Mutations in a minibinder against a bacterial DinB-like protein

The target is a bacterial DinB-like domain-containing protein.

Target sequence: MTPREELLKRLHRAWEAFHESYAGLSDPDLLKAGVTGTWSVKDIIAHVTWWEEEALTHLPVILAGGRPPRYSVTYGGIDAFNARMTELRKDLSLGEVLRQRDLVHGRLVALLETAPEPALAGQTRFRRRLRLDTYGHYPKHTRAIRAWRERRLA

Starting minibinder sequence: VEEDTASLFYSEDLLAQIEEEIRSILANSSGSEADREIARLLSDYDPDVDFSAEVEERIRRILRRLRQ

All structures and binding effects described here come from computational prediction, and none has been measured.

Each trial mutates the template, the best design so far, which is initially the starting minibinder. The first combines E21→W and D50→N. Binder E21, in helix 1, forms a salt bridge with target R128, while loop residue D50 pairs with target R70 and hydrogen-bonds to target S72. With these mutations, predicted affinity falls, and the template stays. The variant cannot be placed reliably on the target, but removing acidic partners from two arginines is a plausible cause.

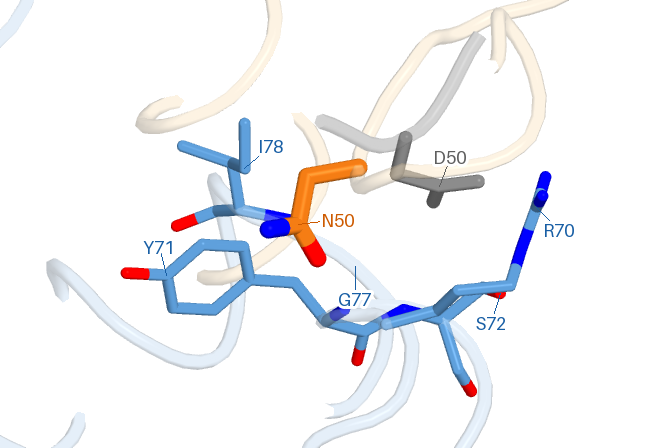
D50→N is overlaid on the earlier pose, with the old side chain gray, the new one orange and target residues, including R70 and S72, blue. Throughout, dashed lines are the polar contacts of just the one model drawn; only those that persist from model to model count as bonds in the text.

The second trial makes F9→R and Y45→F. Binder F9 rests against target H137, K140 and H141, and Y45, in helix 2, against target R128. The pair likely disfavors complex formation and is dropped. No dependable binding mode emerges. Arginine may be repelled by target K140, although the missing tyrosine hydroxyl could also matter.

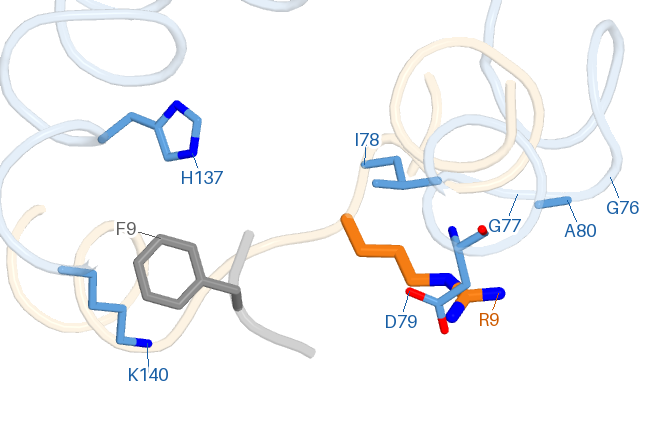
F9→R is overlaid on the earlier pose near target D79, H137 and K140.

Next come A6→P, at a residue touching target W39, and S11→R, at one with no stable contact. The result is probably a gain in affinity, and both enter the template. P6 stays against target W39, and R11 forms a salt bridge with target D79. Elsewhere, binder D13 pairs with target K140 and binder D50 engages target Y71. The added charge pairs may help, as may proline's rigidity near the start of helix 1.

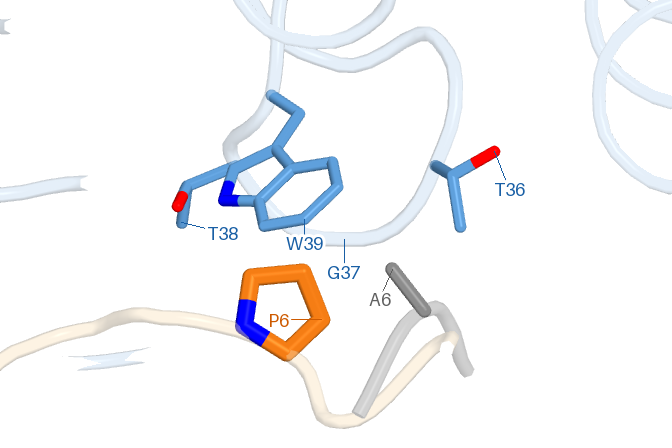
A6→P appears beside target T36 and W39, with the old binder overlaid on the new pose.

The fourth trial joins S7→G and L41→M. Binder S7 hydrogen-bonds to target D79, and L41 only grazes target R128. Relative to the template, the predicted outcome is a gain, and both are kept. The G7 backbone hydrogen-bonds to target N82, while M41 lies against target R128. A small residue may let helix 1 sit closer, and flexible methionine may suit the arginine's hydrocarbon stem.

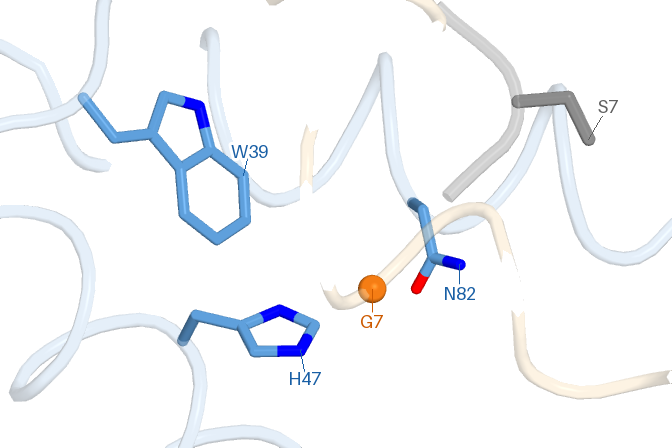
S7→G is shown with target W39, H47 and N82, the old binder superimposed on the new pose.

D4→N alters a loop residue that brushes target T36 and G37, and E12→V a helical residue without a steady partner. Together they are expected to weaken binding and are discarded. Neither gains a contact, while binder P6 leaves target H141 and binder D48 leaves target I62 and P68. Other contacts form, so the cause is unclear, though valine is generally a poor helix former.

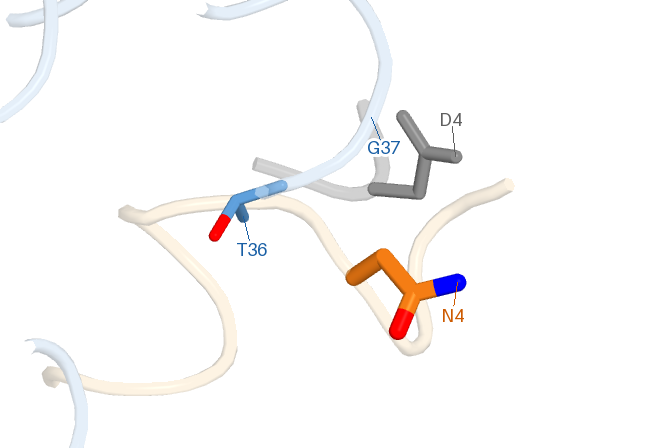
D4→N is shown beside target T36 and G37.

The sixth trial introduces E20→H and E37→K. Binder E20 forms a salt bridge with target R131, whereas E37 has no persistent contact. So modified, the binder's predicted affinity falls sharply, and the template stands. No reliable complex is found. Losing the bridge and making the binder less negative may both be costly against an arginine-rich surface.

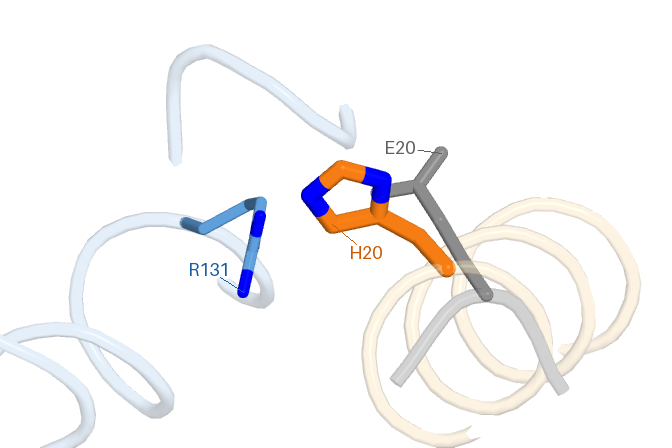
E20→H is shown with target R131.

G7→Y and E20→Y replace the glycine bonded to target N82 and, again, the partner of target R131. They likely disfavor complex formation strongly and are not retained. The variant's placement is uncertain, but tyrosine could crowd position 7 and cannot supply a negative charge at position 20.

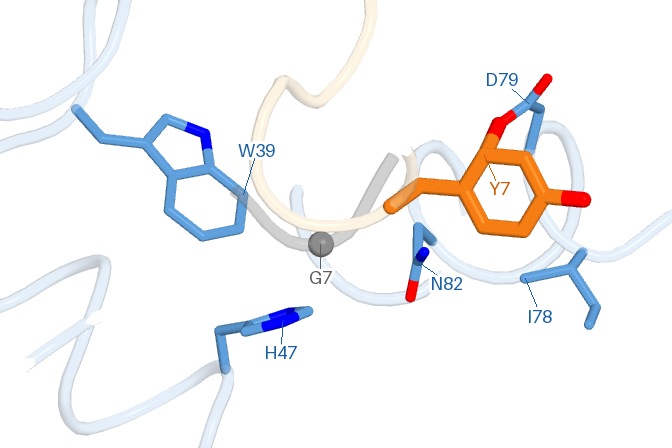
G7→Y appears among target W39, H47, D79 and N82.

The eighth trial makes D13→E and D48→N. Binder D13 pairs with target K140, while D48 pairs with target R125, touches target I62 and P68, and bonds through its backbone to target R129. This is probably a loss in affinity, so the template is unchanged. E13 still touches target K140 and N48 keeps only target P68, with neither forming a salt bridge. Neutralizing position 48 among arginines is a likely cost, though it is not tested alone.

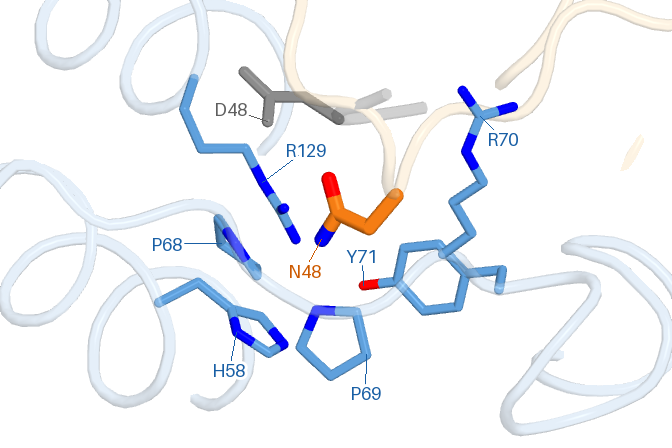
D48→N is shown near target P68, R70 and R129, with the old binder overlaid on the new pose.

P6→Y changes a residue now lying against target T36, W39 and H141, and R11→N changes the partner of target D79. Against the template, the predicted outcome is a wash, and neither is adopted. Y6 adds contact with target H47 and a hydrogen bond to target H141, while N11 loses the salt bridge. The two effects may cancel.

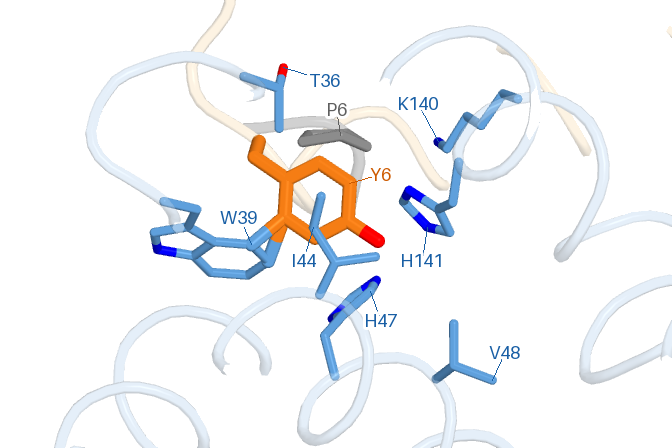
P6→Y appears among target T36, W39, H47 and H141.

The tenth trial combines Y45→Q and P47→I, at residues resting on target R128 and R67 respectively. The pair is expected to weaken binding greatly and is dropped. Q45 scarcely reaches the target, I47 meets target Y71 and R129, and binder Q17 and D44 lose their bonds to target R128. The tyrosine ring may hold that arginine in place, although branched isoleucine could also disturb the fit.

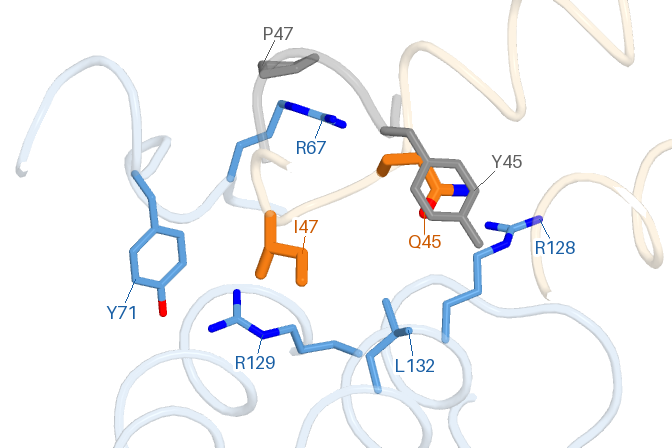
P47→I and Y45→Q are shown with target R67, Y71, R128 and R129, the old binder superimposed on the new pose.

E2→N affects a loop residue with no regular contact, and D13→A the partner of target K140. Through these mutations the predicted affinity rises, and both join the template. N2 remains free and A13 makes only glancing contacts, but binder F9 gains target H141 and A144, and binder Y10 hydrogen-bonds to target D133. A small, helix-favoring alanine may let these aromatic residues settle in, outweighing the lost salt bridge.

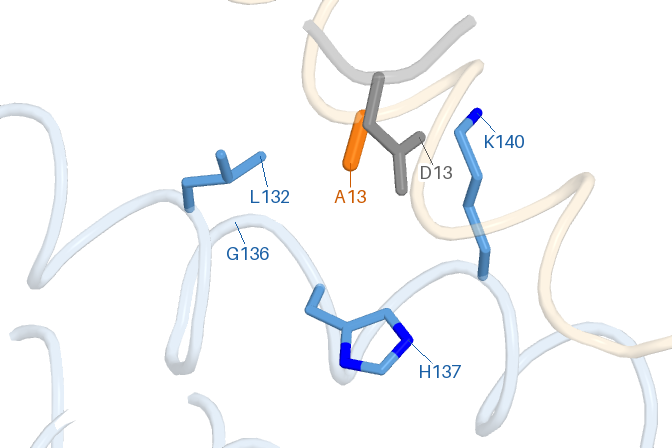
D13→A is shown near target L132, G136, H137 and K140.

The twelfth trial makes G7→A and P47→E. Binder G7 by now only skims target D79 and N82, and P47 leans on target R67. The pair likely leaves complex formation about unaffected and is not carried forward. A7 touches target N82 and bonds to it through the backbone, and E47 forms a salt bridge with target R67. Binder V49, however, loses target L132, which may offset these additions.

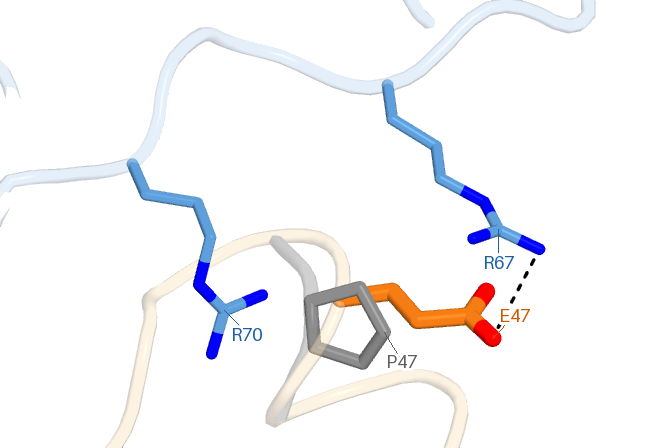
P47→E is shown with target R67 and R70.

V1→K alters the unengaged N-terminus, and D44→L a residue that touches target R125 and pairs with target R128. The probable result is a loss in affinity, and the template remains. K1 finds no steady partner, and L44 keeps the contact with target R125 but not the salt bridge. This suggests that charge matters at position 44 beyond packing alone.

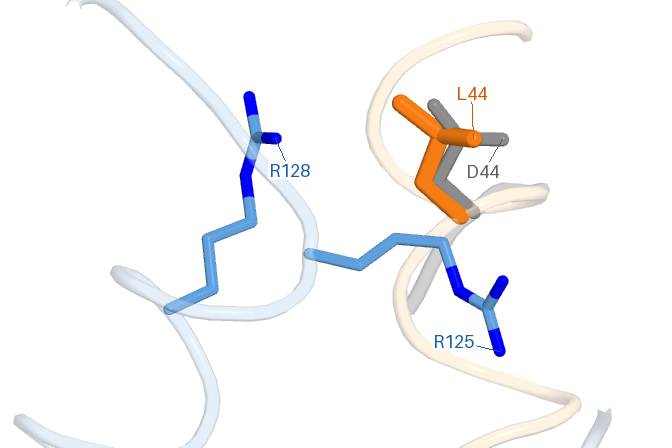
D44→L is shown with target R125 and R128.

The fourteenth trial introduces Y45→E and D46→E. Binder Y45 lies on target R128, and D46 pairs with target R70. Compared with the template, the computed outcome is a large loss, and both are rejected. E45 forms a salt bridge with target R128 as binder D44 loses its own, and E46 exchanges its bridge for contact with target P68. Added charge apparently cannot replace the ring, and the longer acid may be poorly positioned.

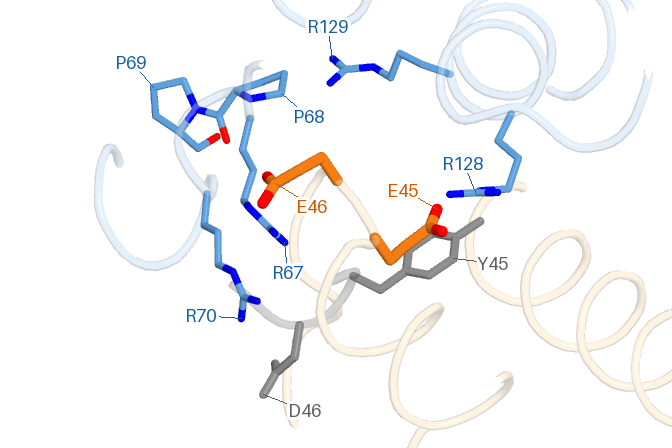
D46→E and Y45→E appear near target P68, R70 and R128, with the old binder overlaid on the new pose.

S43→K changes a residue at the fringe of target R67. It comes with D50→Q, at the aspartate that pairs with target R70 and hydrogen-bonds to target Y71 and S72. These are expected to weaken binding substantially and are not kept. K43 remains marginal, and Q50 retains only target S72. A short acid seems best suited to this site, though lysine near target R67 may add repulsion.

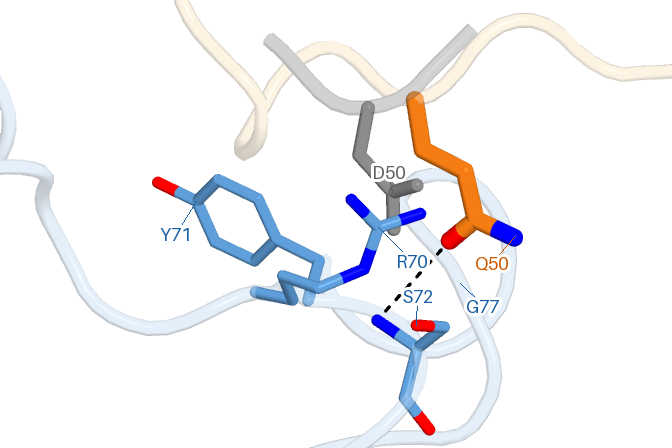
D50→Q is shown beside target R70, Y71 and S72.

The sixteenth trial joins P6→H and Q17→S. Binder P6 touches target T36, W39 and H47, while Q17 lies along target R131 and L132 and hydrogen-bonds to the target backbone at R128 and L132. With these changes, modelled affinity drops steeply, and the template holds. There is no trustworthy pose to inspect. Since position 6 accommodates tyrosine in the ninth trial, serine's short reach is the likelier cause, though histidine may contribute.

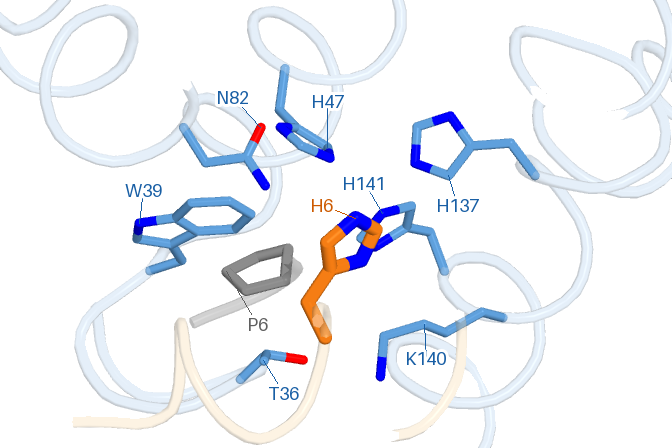
P6→H appears among target T36, W39, H47 and H141.

F9→I replaces the ring lying across target T36, K140, H141 and A144, and E20→R reverses the charge paired with target R131. The combination likely disfavors complex formation markedly and is discarded. I9 reaches only target K140 and H141, and R20 puts a positive charge close to target R131. Reduced packing and repulsion are both plausible causes.

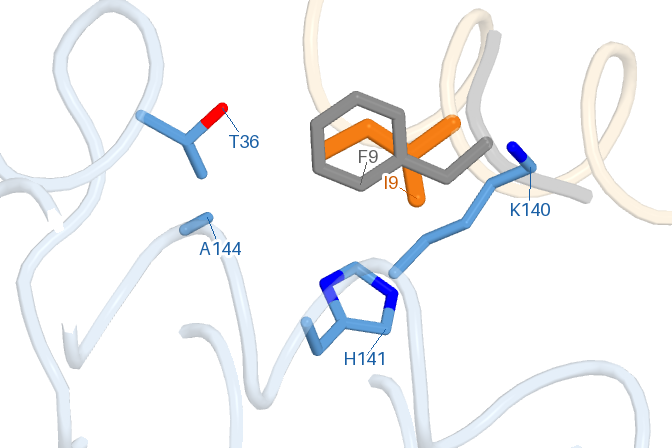
F9→I is shown with target T36, K140, H141 and A144.

The eighteenth trial makes Y10→L and D48→A. Binder Y10 sits among target W51, I78, L132 and H137 and hydrogen-bonds to target D133, while D48 bonds to target R125 and R129. This probably brings a large loss in affinity, and neither is retained. L10 keeps the packing partners but lacks the hydrogen bond, and A48 hardly meets the target. The lost polar interactions, at either site or both, may account for the decline.

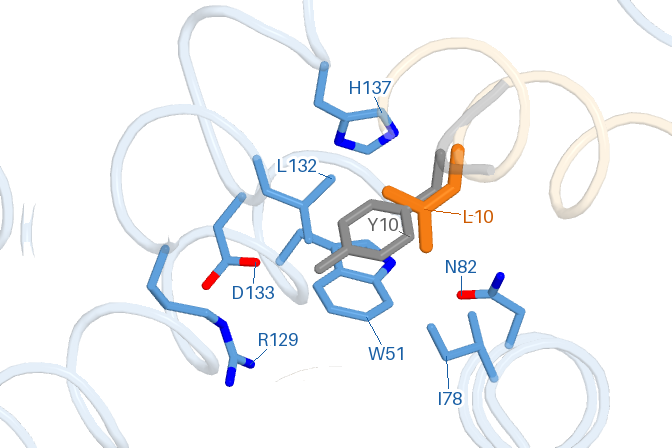
Y10→L appears among target W51, I78, L132, D133 and H137.

D4→N returns, now with P47→L. Binder D4 lightly touches target T36 and G37, and P47 rests on target R67. Relative to the template, the predicted outcome is a gain, and both are adopted. N4 merely brushes target W39, whereas L47 spans target R67 and R125, and binder D48 adds packing against target R125. Leucine's broader contact with the arginine stems is the likelier source, although no trial isolates it.

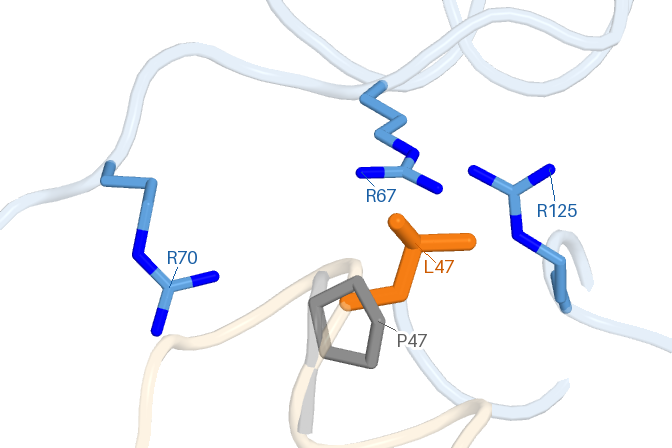
P47→L is shown with target R67, R70 and R125.

This variant is the best design overall, carrying E2→N, D4→N, A6→P, S7→G, S11→R, D13→A, L41→M and P47→L. It is predicted to bind far better than the starting minibinder, and its interface is modelled with confidence.

Final sequence: VNENTPGLFYREALLAQIEEEIRSILANSSGSEADREIARMLSDYDLDVDFSAEVEERIRRILRRLRQ

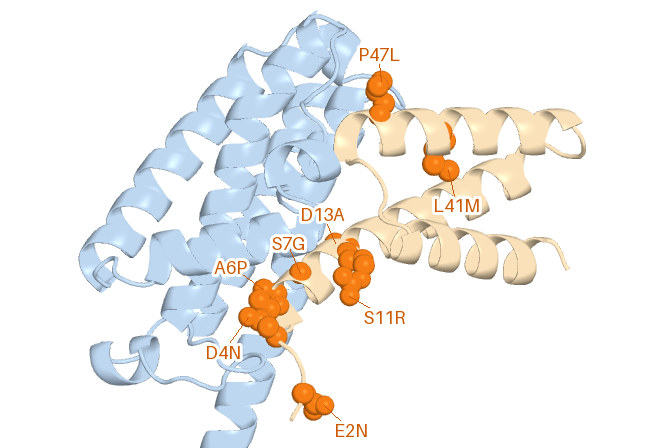
The final complex shows the target in pale blue, the binder in pale orange and the side chains that differ from the start as orange spheres.

Because the mutations come in pairs, preferences at single positions remain inferences. In binder helix 1, the predictions favor two aromatic anchors: F9 against target K140, H141 and A144, and Y10 among target W51, I78 and L132, with a hydrogen bond to target D133. Around these they favor small residues at binder positions 7 and 13, proline at 6 against target W39, and arginine at 11 opposite target D79, although Y6 with N11 does about as well. Binder Q17 supplies a polar side chain long enough to reach the target backbone.

Across the target's arginines, the predictions favor acids supported by aromatic or nonpolar packing. Binder E20 meets target R131, E21 and D44 meet target R128, D48 meets target R125, and D46 and D50 meet target R70. Binder M41 and Y45 cover target R128, and L47 covers target R67 and R125. The predictions argue against neutralizing or reversing these acids, lengthening the side chains at 46 and 50, placing bulk at 7, shortening Q17, or giving up the rings at 9, 10 and 45.